# Side-chain changes in a minibinder against Vibrio TrbB

A tyrosine on a β-strand, flanked by hydrophobic side chains and proline-containing loops, marks the site addressed here on TrbB, a conjugative pilus assembly protein from Vibrio. All structures and binding effects are computed rather than measured, and may be mistaken.

Target sequence: MNVIRPVLLALLLSVNSVHAAMQNPYALVFFFDSTCAYCHQLAPKVQQASLDFALPIYAFSVNGQGIPGFEVPIPVTHDIATTFFPQTTKPVMPATFLLNVNSRKFAKLSIGDVAQRQLNQSIQQVLSDPTIQKALQ

Starting binder sequence: MSLEEAYRRVREAFRSGRVEEAAEVLGGLPLRTVPQVFALLIRDGISRREKRNIRRFREVYKRDYPEQAQMASFILEIVVESD

Predicted structure:
Amino acid sequence: MNVIRPVLLALLLSVNSVHAAMQNPYALVFFFDSTCAYCHQLAPKVQQASLDFALPIYAFSVNGQGIPGFEVPIPVTHDIATTFFPQTTKPVMPATFLLNVNSRKFAKLSIGDVAQRQLNQSIQQVLSDPTIQKALQ
Amino acid sequence: MSLEEAYRRVREAFRSGRVEEAAEVLGGLPLRTVPQVFALLIRDGISRREKRNIRRFREVYKRDYPEQAQMASFILEIVVESD
């Protein structure tokens, strides 16, 4: 009589399947222009938030040029611009998002320069709210 | 390994078609560093030959380093779909 063993094996397989999936699919997305003073002020806060939450950063430069802390950014392509800013040709810089790299869904975290505490609170809210988490799957 | 050294090795591997070597180098990097290597590739330009090898690389990378490949999937789409 070994009904318990099949259940234990099923539970172990379920745990292994969860471990095979990415445990942290989130990344920060940071949009800036190298000539933007507010972008220079936000940049160190994005770096600190990356460290605080163990999140990688995808850094995009509208003009292709870097700033301190983001010396080699990704140039903003048309597809990237229309994905993150679908309703405007002149988005306000800087901007930050939290991206689920698996689903490609994202949440807006900040527009313009914001305090470190505000940025971190926005990240924490996205990561801790079950409704937001479900929407980002 | 420094970002510059990683970039040099990865670029040479893509240029030569040694996609298993590229996957090994990238798989050994901190997750935060991987997007920076691809940003350098985009900055310096990516040939059609390199793009074909990057497409082959994605399958090896996903097989051998699935967590890193998932994290890099966003920038890899930019790389292979850009002209």
């Amino acid at each position: 009589m070994n009904v318990i063993r099949p259940v234990l094996l099923a539970l172990l397989l379920s745990v292994n399947s969860v471990h095979a999936a990415m445990q942290n699919p989130y990344a920060l997305v940071f949009f800036f222009d190298s000539t933007c003073a507010y972008c220079h002020q936000l940049a160190p806060k994005v770096q600190q938030a990356s460290l605080d939450f163990a999140l990688p950063i995808y850094a995009f430069s509208v003009n292709g040029q870097g700033i301190p802390g983001f010396e080699v950014p990704i140039p903003v392509t048309h597809d990237i611009a229309t994905t993150f800013f679908p309703q405007t040709t002149k988005p306000v810089m800087p901007a930050t998002f939290l991206l689920n790299v698996n689903s490609r869904k994202f949440a807006k975290l900040s527009i313009g320069d914001v305090a470190q505490r505000q940025l971190n609170q926005s990240i924490q809210q996205v990561l801790s709210d079950p409704t937001i988490q479900k929407a980002l799957q | 390994m420094s970002l510059e050294e990683a970039y040099r090795r990865v670029r040479e591997a893509f240029r030569s078609g040694r996609v298993e070597e590229a996957a090994e180098v990238l798989g050994g990097l901190p997750l935060r560093t991987v997007p920076q290597v691809f940003a350098l590739l985009i900055r310096d330009g990516i040939s059609r030959r390199e793009k074909r090898n990057i497409r082959r690389f994605r399958e090896v990378y996903k097989r051998d380093y699935p967590e890193q490949a998932q994290m890099a999937s966003f920038i890899l789409e930019i790389v292979v779909e850009s002209d």

The 83-residue binder starts with helix 3 against target Pro56, Tyr58, Val72 and Pro75. Helix 5 also covers target Tyr58 and reaches Phe60, Ile80, Phe84, Leu99 and Arg104. Each variant is compared with its parent, the best design so far.

## Arg32 to Val, Phe74 to Leu

Following these changes, predicted binding is essentially unaltered. Binder Val32 still meets target Pro56. Binder Leu74 keeps target Tyr58 and Arg104 but no longer reaches Phe60, Ile80, Phe84 or Leu99. The contacts do not explain why this costs so little. The parent stays.

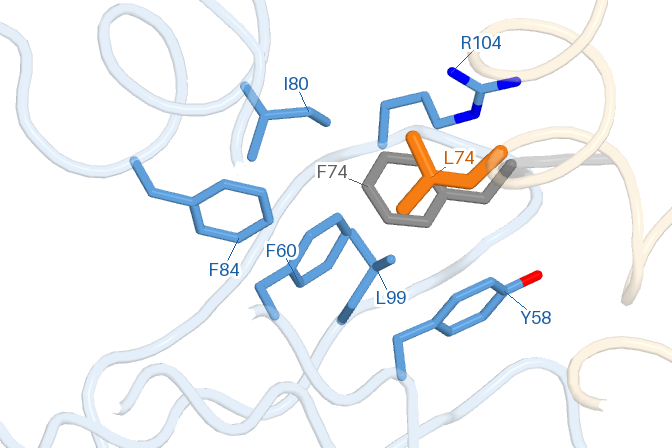
Binder Phe74 (old side chain, gray) to Leu (new, orange), with target Tyr58, Phe84 and Arg104 (blue). These views use one predicted model apiece and draw its polar contacts as dashes; a bond that most other predictions lack is treated as absent in the text.

## Leu40 to Tyr, Phe74 to Val, Ile78 to Phe

The model output for this variant is impaired binding. Binder Tyr40 keeps target Val72, but Val74 retains only target Tyr58 and Arg104, and Phe78 loses target Phe60 and Ile80. Withdrawing two side chains from one hydrophobic patch may be the cost.

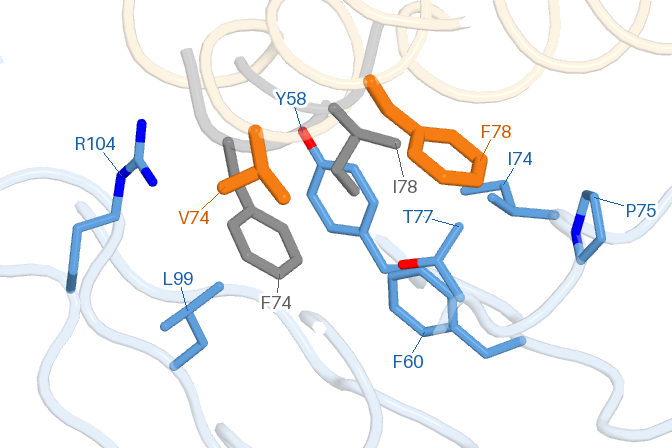
Phe74 to Val and Ile78 to Phe, with target Tyr58, Phe60 and Ile74.

## Ala39 to Val, Leu40 to Gly

The expected effect of these helix 3 changes is a much looser hold. Binder Val39 adds target Ile74, while Gly40 gives up target Val72. Glycine offers no side chain for packing and may also destabilize the helix.

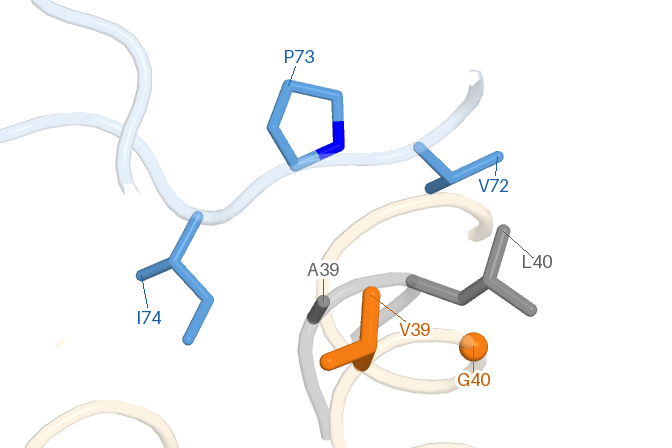
Ala39 to Val and Leu40 to Gly, with target Val72 and Ile74.

## Ser73 to Trp, Ile75 to Met

This variant is predicted to bind far worse. Binder Ser73 hydrogen-bonds to the target Val101 backbone and, through its own backbone, to target Arg104. Tryptophan merely rests against that arginine. Binder Met75 keeps target Tyr58 and Ile74, so the missing hydrogen bonds are a plausible cause, though not an isolated one.

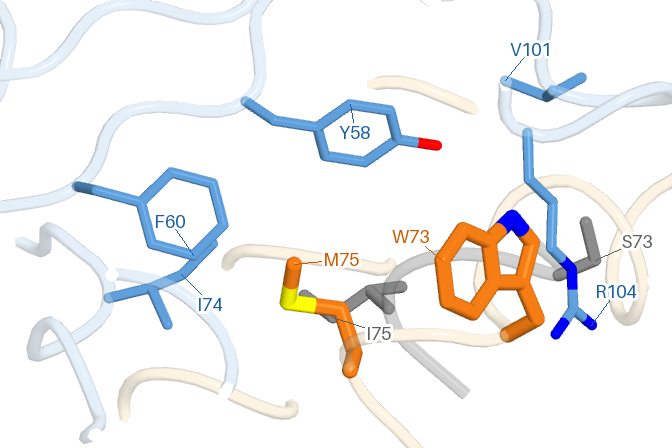
Ser73 to Trp and Ile75 to Met, with target Tyr58, Val101 and Arg104.

## Arg32 to Asn, Glu67 to Asn, Phe74 to Ala

For these changes, computed binding is weakened relative to the parent. Binder Asn32 gains hydrogen bonds to target Ser50 and the Ile57 backbone, but Asn67 leaves target Met22 and Ala74 only grazes target Leu99 and Val101. The new polar contacts apparently cannot replace the lost packing.

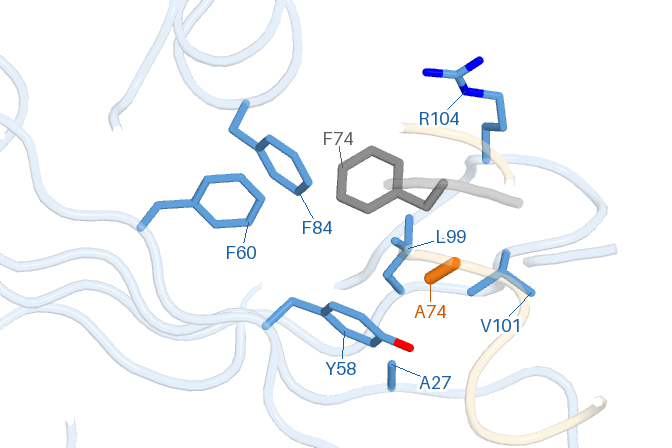
Phe74 to Ala, with target Tyr58, Leu99 and Val101.

## Met71 to Phe, Phe74 to Asn

This pair renders the binder much less potent in the prediction. Binder Phe71 loses target Met22, Pro25 and Val101, Asn74 makes only glancing contacts, and the binder shifts on the target. A small polar amide probably suits this hydrophobic patch poorly.

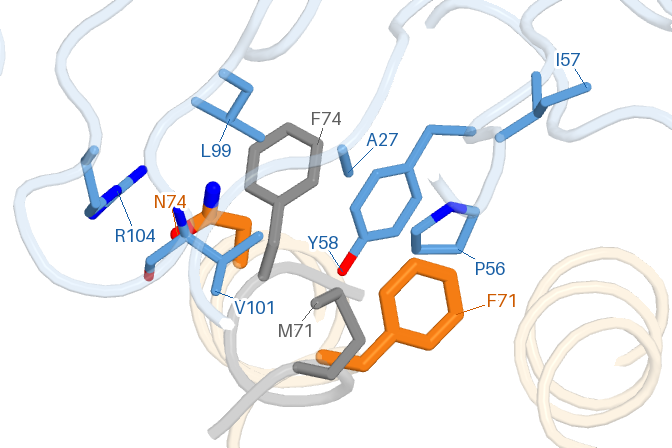
Met71 to Phe and Phe74 to Asn, with target Pro56, Tyr58 and Leu99.

## Pro35 to Arg, Gln70 to Arg, Met71 to Ile

Following these changes, predicted binding is enhanced. Both arginines find hydrogen bonds to the target backbone, Arg35 at Ile57 and Arg70 at Met22 and Asn24, where their predecessors only packed. Binder Ile71 covers less than methionine but keeps target Pro56 and the backbone bond to Tyr58. The added bonds may help, although no change is tested alone. All three carry forward.

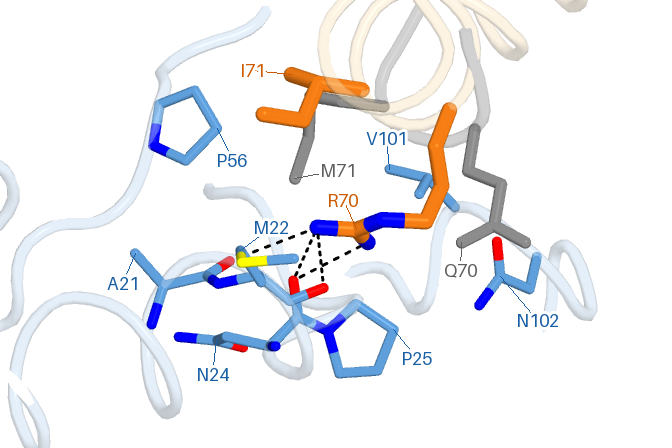
Met71 to Ile and Gln70 to Arg, with target Met22, Asn24 and Pro56.

## Gln36 to Phe, Phe74 to Met

The model reports severely impaired binding for this pair. In the parent, binder Gln36 lies against target Val72 and Phe74 fills the patch beside target Tyr58. The variant cannot be placed reliably, so its contacts offer no explanation.

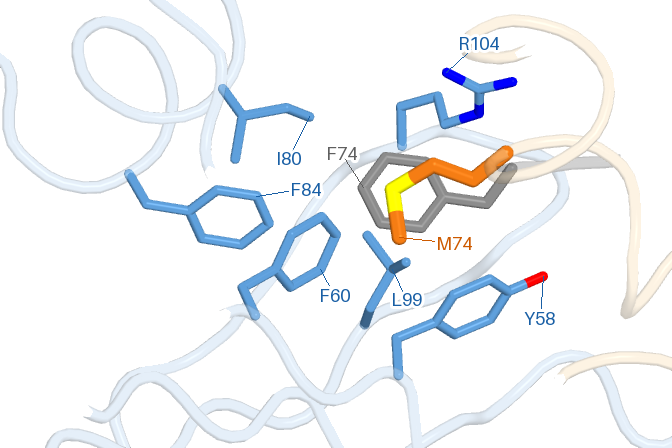
Phe74 to Met, with target Tyr58, Phe84 and Leu99.

## Leu3 to Gly, Glu67 to Leu, Phe74 to Leu

The predicted effect is a much looser hold, with no dependable bound structure. In the parent, binder Leu3 brushes target Val72 and Glu67 meets target Met22. Because Leu74 is tolerated earlier, the other changes or the different parent may be responsible.

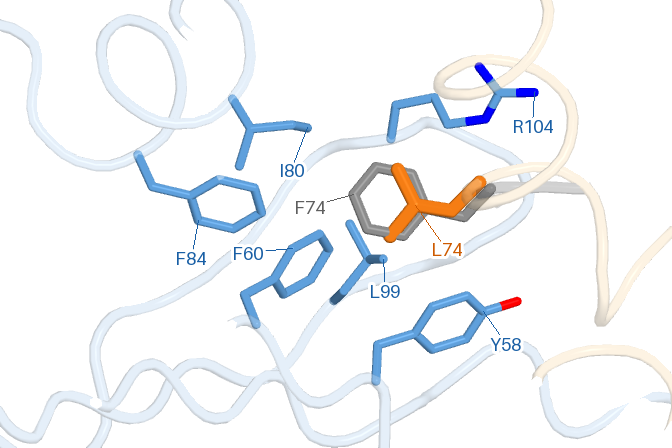
Phe74 to Leu, with target Tyr58, Phe60 and Ile80.

## Arg70 to Gln, Ala72 to Trp

This variant is expected to bind better. Restoring binder Gln70 gives up the bonds to target Met22 and Asn24, but Trp72 lies against target Tyr58, which alanine scarcely reached. The backbones of binder Phe74 and Ile75 also gain hydrogen bonds to that tyrosine. A closer fit around it plausibly outweighs the losses, and this variant becomes the parent.

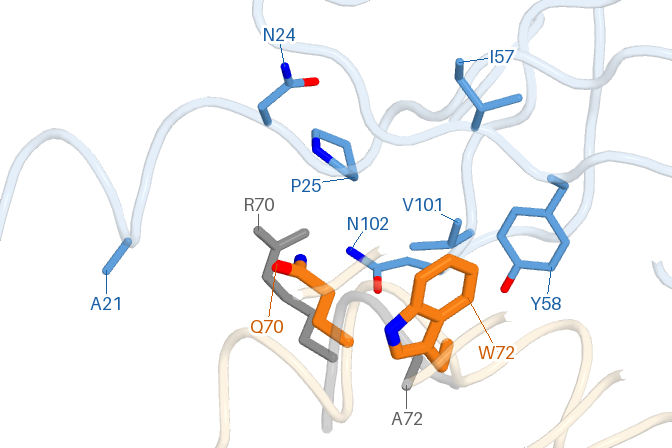
Arg70 to Gln and Ala72 to Trp, with target Asn24 and Tyr58.

## Gly27 to Ala, Arg32 to Glu, Phe74 to Pro

Computed binding is greatly weakened relative to the parent. Binder position 27 makes no lasting contact either way, and Glu32 forfeits arginine's salt bridge to target Glu71. Binder Pro74, lacking an amide hydrogen, loses the backbone bond to target Tyr58, along with packing against Phe84 and Leu99. The binder shifts, perhaps because proline distorts helix 5.

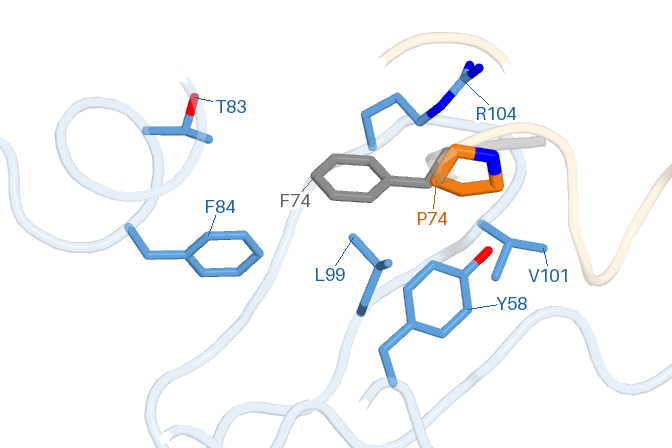
Phe74 to Pro, with target Tyr58, Phe84 and Leu99.

## Leu40 to Val, Trp72 to Tyr

These changes render the modelled binder far less potent. Binder Val40 hardly reaches target Val72, and binder Tyr72 only skims target Tyr58. Both keep their chemical class but are smaller, suggesting that reach matters at one or both positions.

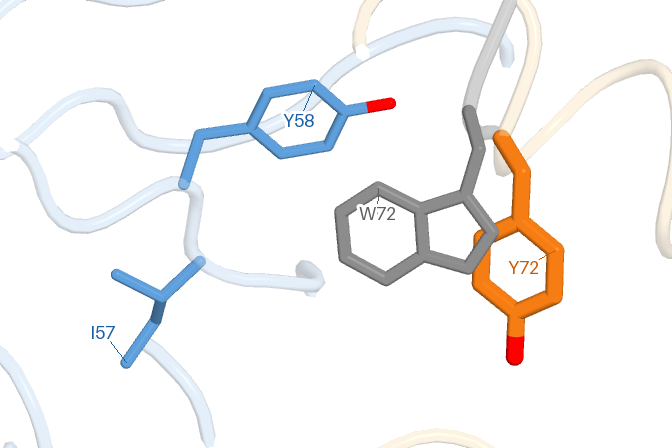
Trp72 to Tyr, with target Ile57 and Tyr58.

## Ile71 to Thr, Ile75 to Met

Following this pair of changes, predicted binding is reduced. Binder Thr71 loses target Pro56. Target Tyr58 loses its contact with binder Trp72 and its backbone bonds from binder positions 74 and 75. The isoleucines may help seat the helix against the tyrosine.

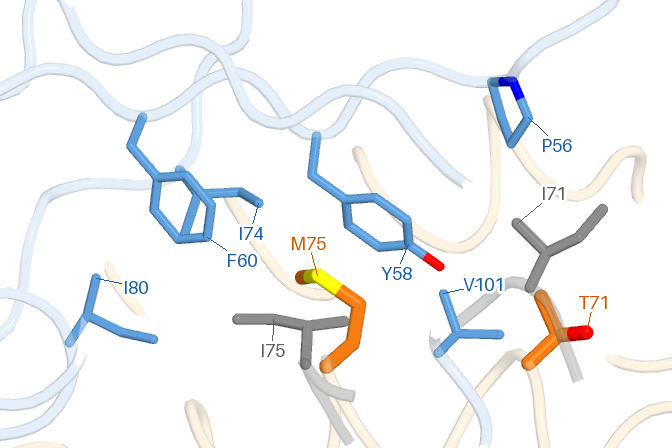
Ile75 to Met and Ile71 to Thr, with target Pro56, Tyr58 and Ile74.

## Gln36 to Met, Phe74 to Asn

The model output here is strongly impaired binding. Binder Met36 preserves contact with target Val72. Binder Asn74 gains a hydrogen bond to target Arg104 but loses Phe84, Leu99 and the backbone bond to Tyr58, again suggesting that an amide substitutes poorly for the ring.

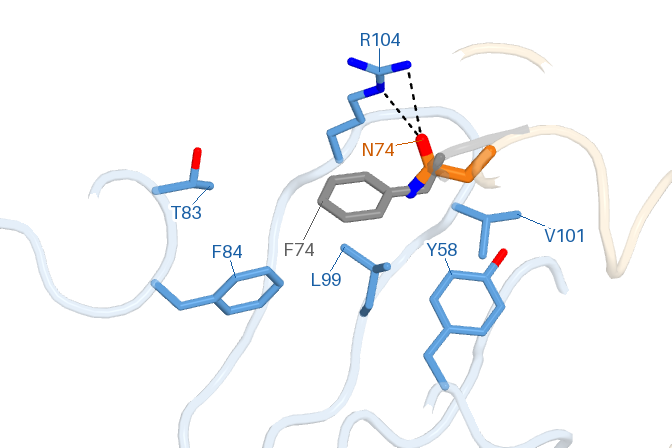
Phe74 to Asn, with target Tyr58, Phe84 and Arg104.

## Leu3 to Lys, Ile71 to Val

The computed effect on the binder's hold is a marked loosening. Yet binder Lys3 still touches target Val72, and Val71 retains target Pro56 and the backbone bond to Tyr58. The contacts do not account for this result.

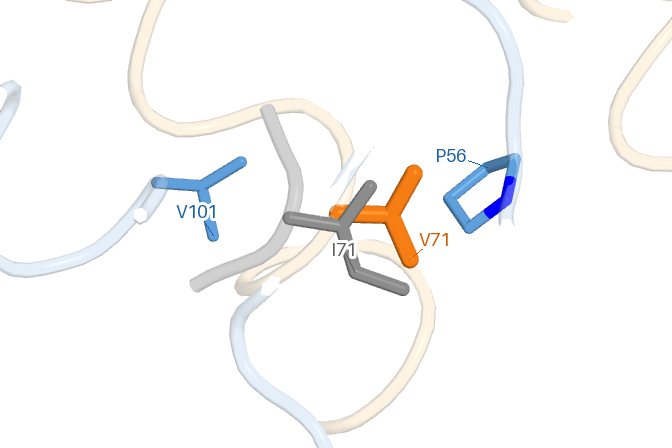
Ile71 to Val, with target Pro56 and Val101.

## Leu31 to Val, Glu67 to Met

This variant is predicted to bind about the same. Binder position 31 only brushes target Pro56 with either side chain, and Met67 loses a marginal contact with target Ala21. Both positions appear peripheral, and the parent stays.

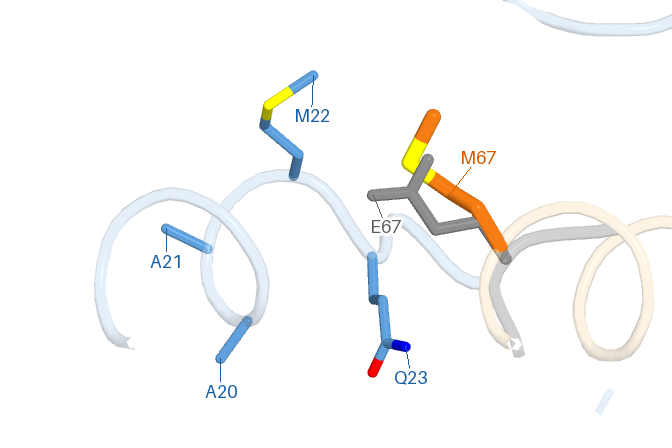
Glu67 to Met, with target Ala21 and Met22.

## Ile71 to His, Phe74 to Pro

Predicted binding is sharply weakened relative to the parent, whose Ile71 and Phe74 both make backbone bonds to target Tyr58. No trustworthy arrangement emerges for the variant, so disruption of helix 5 by proline remains a conjecture.

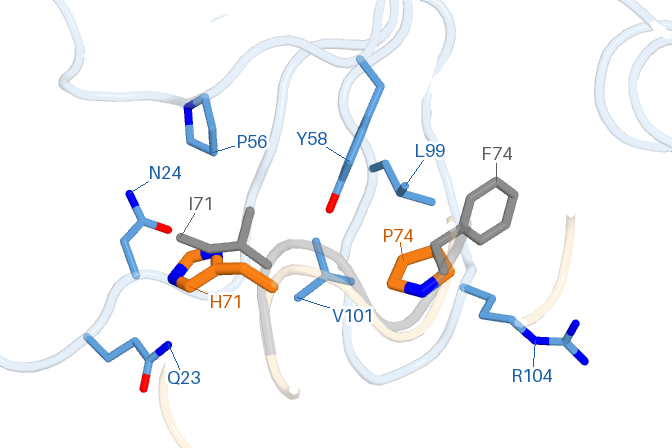
Phe74 to Pro and Ile71 to His, with target Pro56 and Tyr58.

## Leu40 to Pro, Ile75 to Gln

This pair is expected to render the binder much less potent. In the parent, Leu40 covers target Val72, and Ile75 covers target Tyr58 and Ile74. The variant's placement is uncertain, but proline within helix 3 and a polar group at a hydrophobic contact could both contribute.

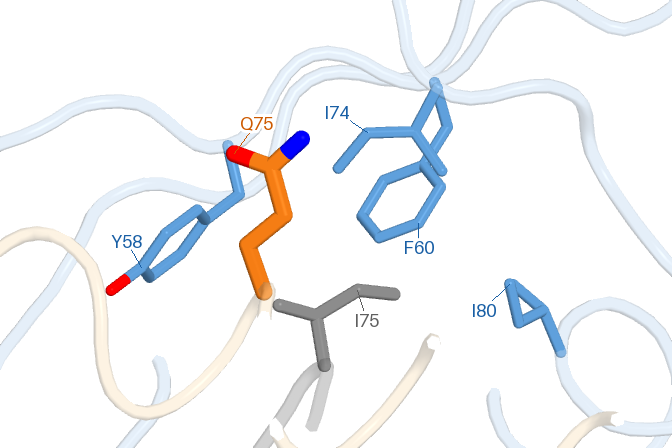
Ile75 to Gln, with target Tyr58 and Ile74.

## Arg32 to Glu, Gln36 to Glu

Following these changes, predicted binding is enhanced. Binder Glu32 loses the links to target Gly69 and Glu71, while Glu36 keeps target Val72. Elsewhere, binder Phe74 regains target Ile80 and binder Ile78 regains target Phe60. Helix 5 may settle better, although the contacts of the changed residues do not explain the gain. Both changes are kept.

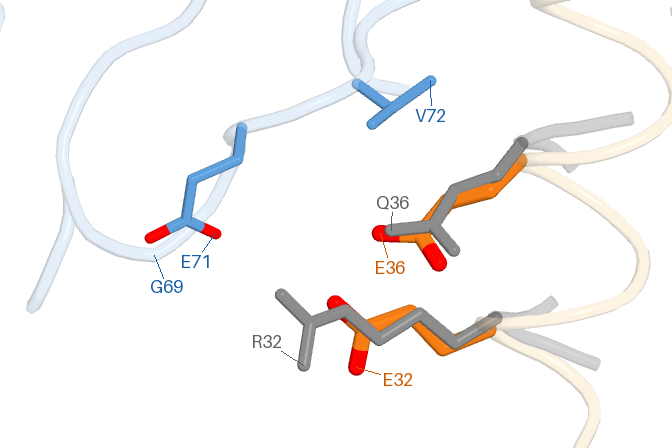
Gln36 to Glu and Arg32 to Glu, with target Gly69, Glu71 and Val72.

## The resulting design and the target's preferences

This last variant is the best overall and is predicted to bind far better than the start. It carries Arg32 to Glu, Pro35 to Arg, Gln36 to Glu, Met71 to Ile and Ala72 to Trp, and its interface is modelled with confidence.

Final binder sequence: MSLEEAYRRVREAFRSGRVEEAAEVLGGLPLETVREVFALLIRDGISRREKRNIRRFREVYKRDYPEQAQIWSFILEIVVESD

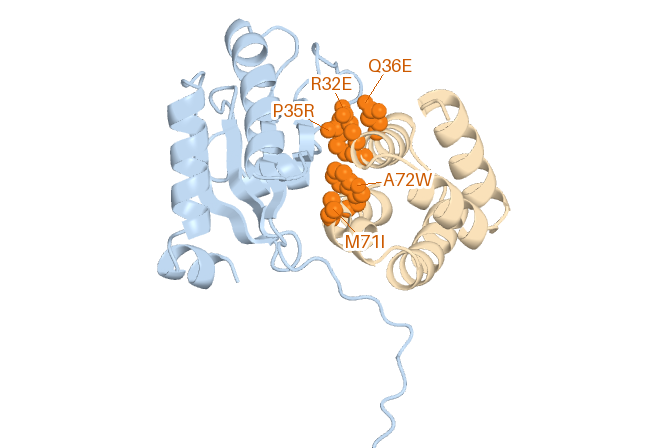
The final complex, with the target pale blue, the binder pale orange and side chains that differ from the start as orange spheres.

The predictions favor a helix that surrounds target Tyr58, with backbone hydrogen bonds from binder positions 71, 74 and 75. The preferred binder side chains are isoleucine at 71 and 75, tryptophan at 72, and Phe74 with Ile78 to cover target Phe60, Ile80, Phe84 and Leu99. At the polar edge, the small binder Ser73 bonds to the target Val101 backbone, and binder Glu77 pairs with target Arg104. On helix 3, Leu40 supplies enough hydrophobic reach for target Val72.

Because every variant combines changes, single-position preferences are inferences. With that caution, the predictions disfavor proline or glycine replacements at binder position 40, small, polar or proline residues at 74, bulk at 73, and smaller side chains at 71 and 72.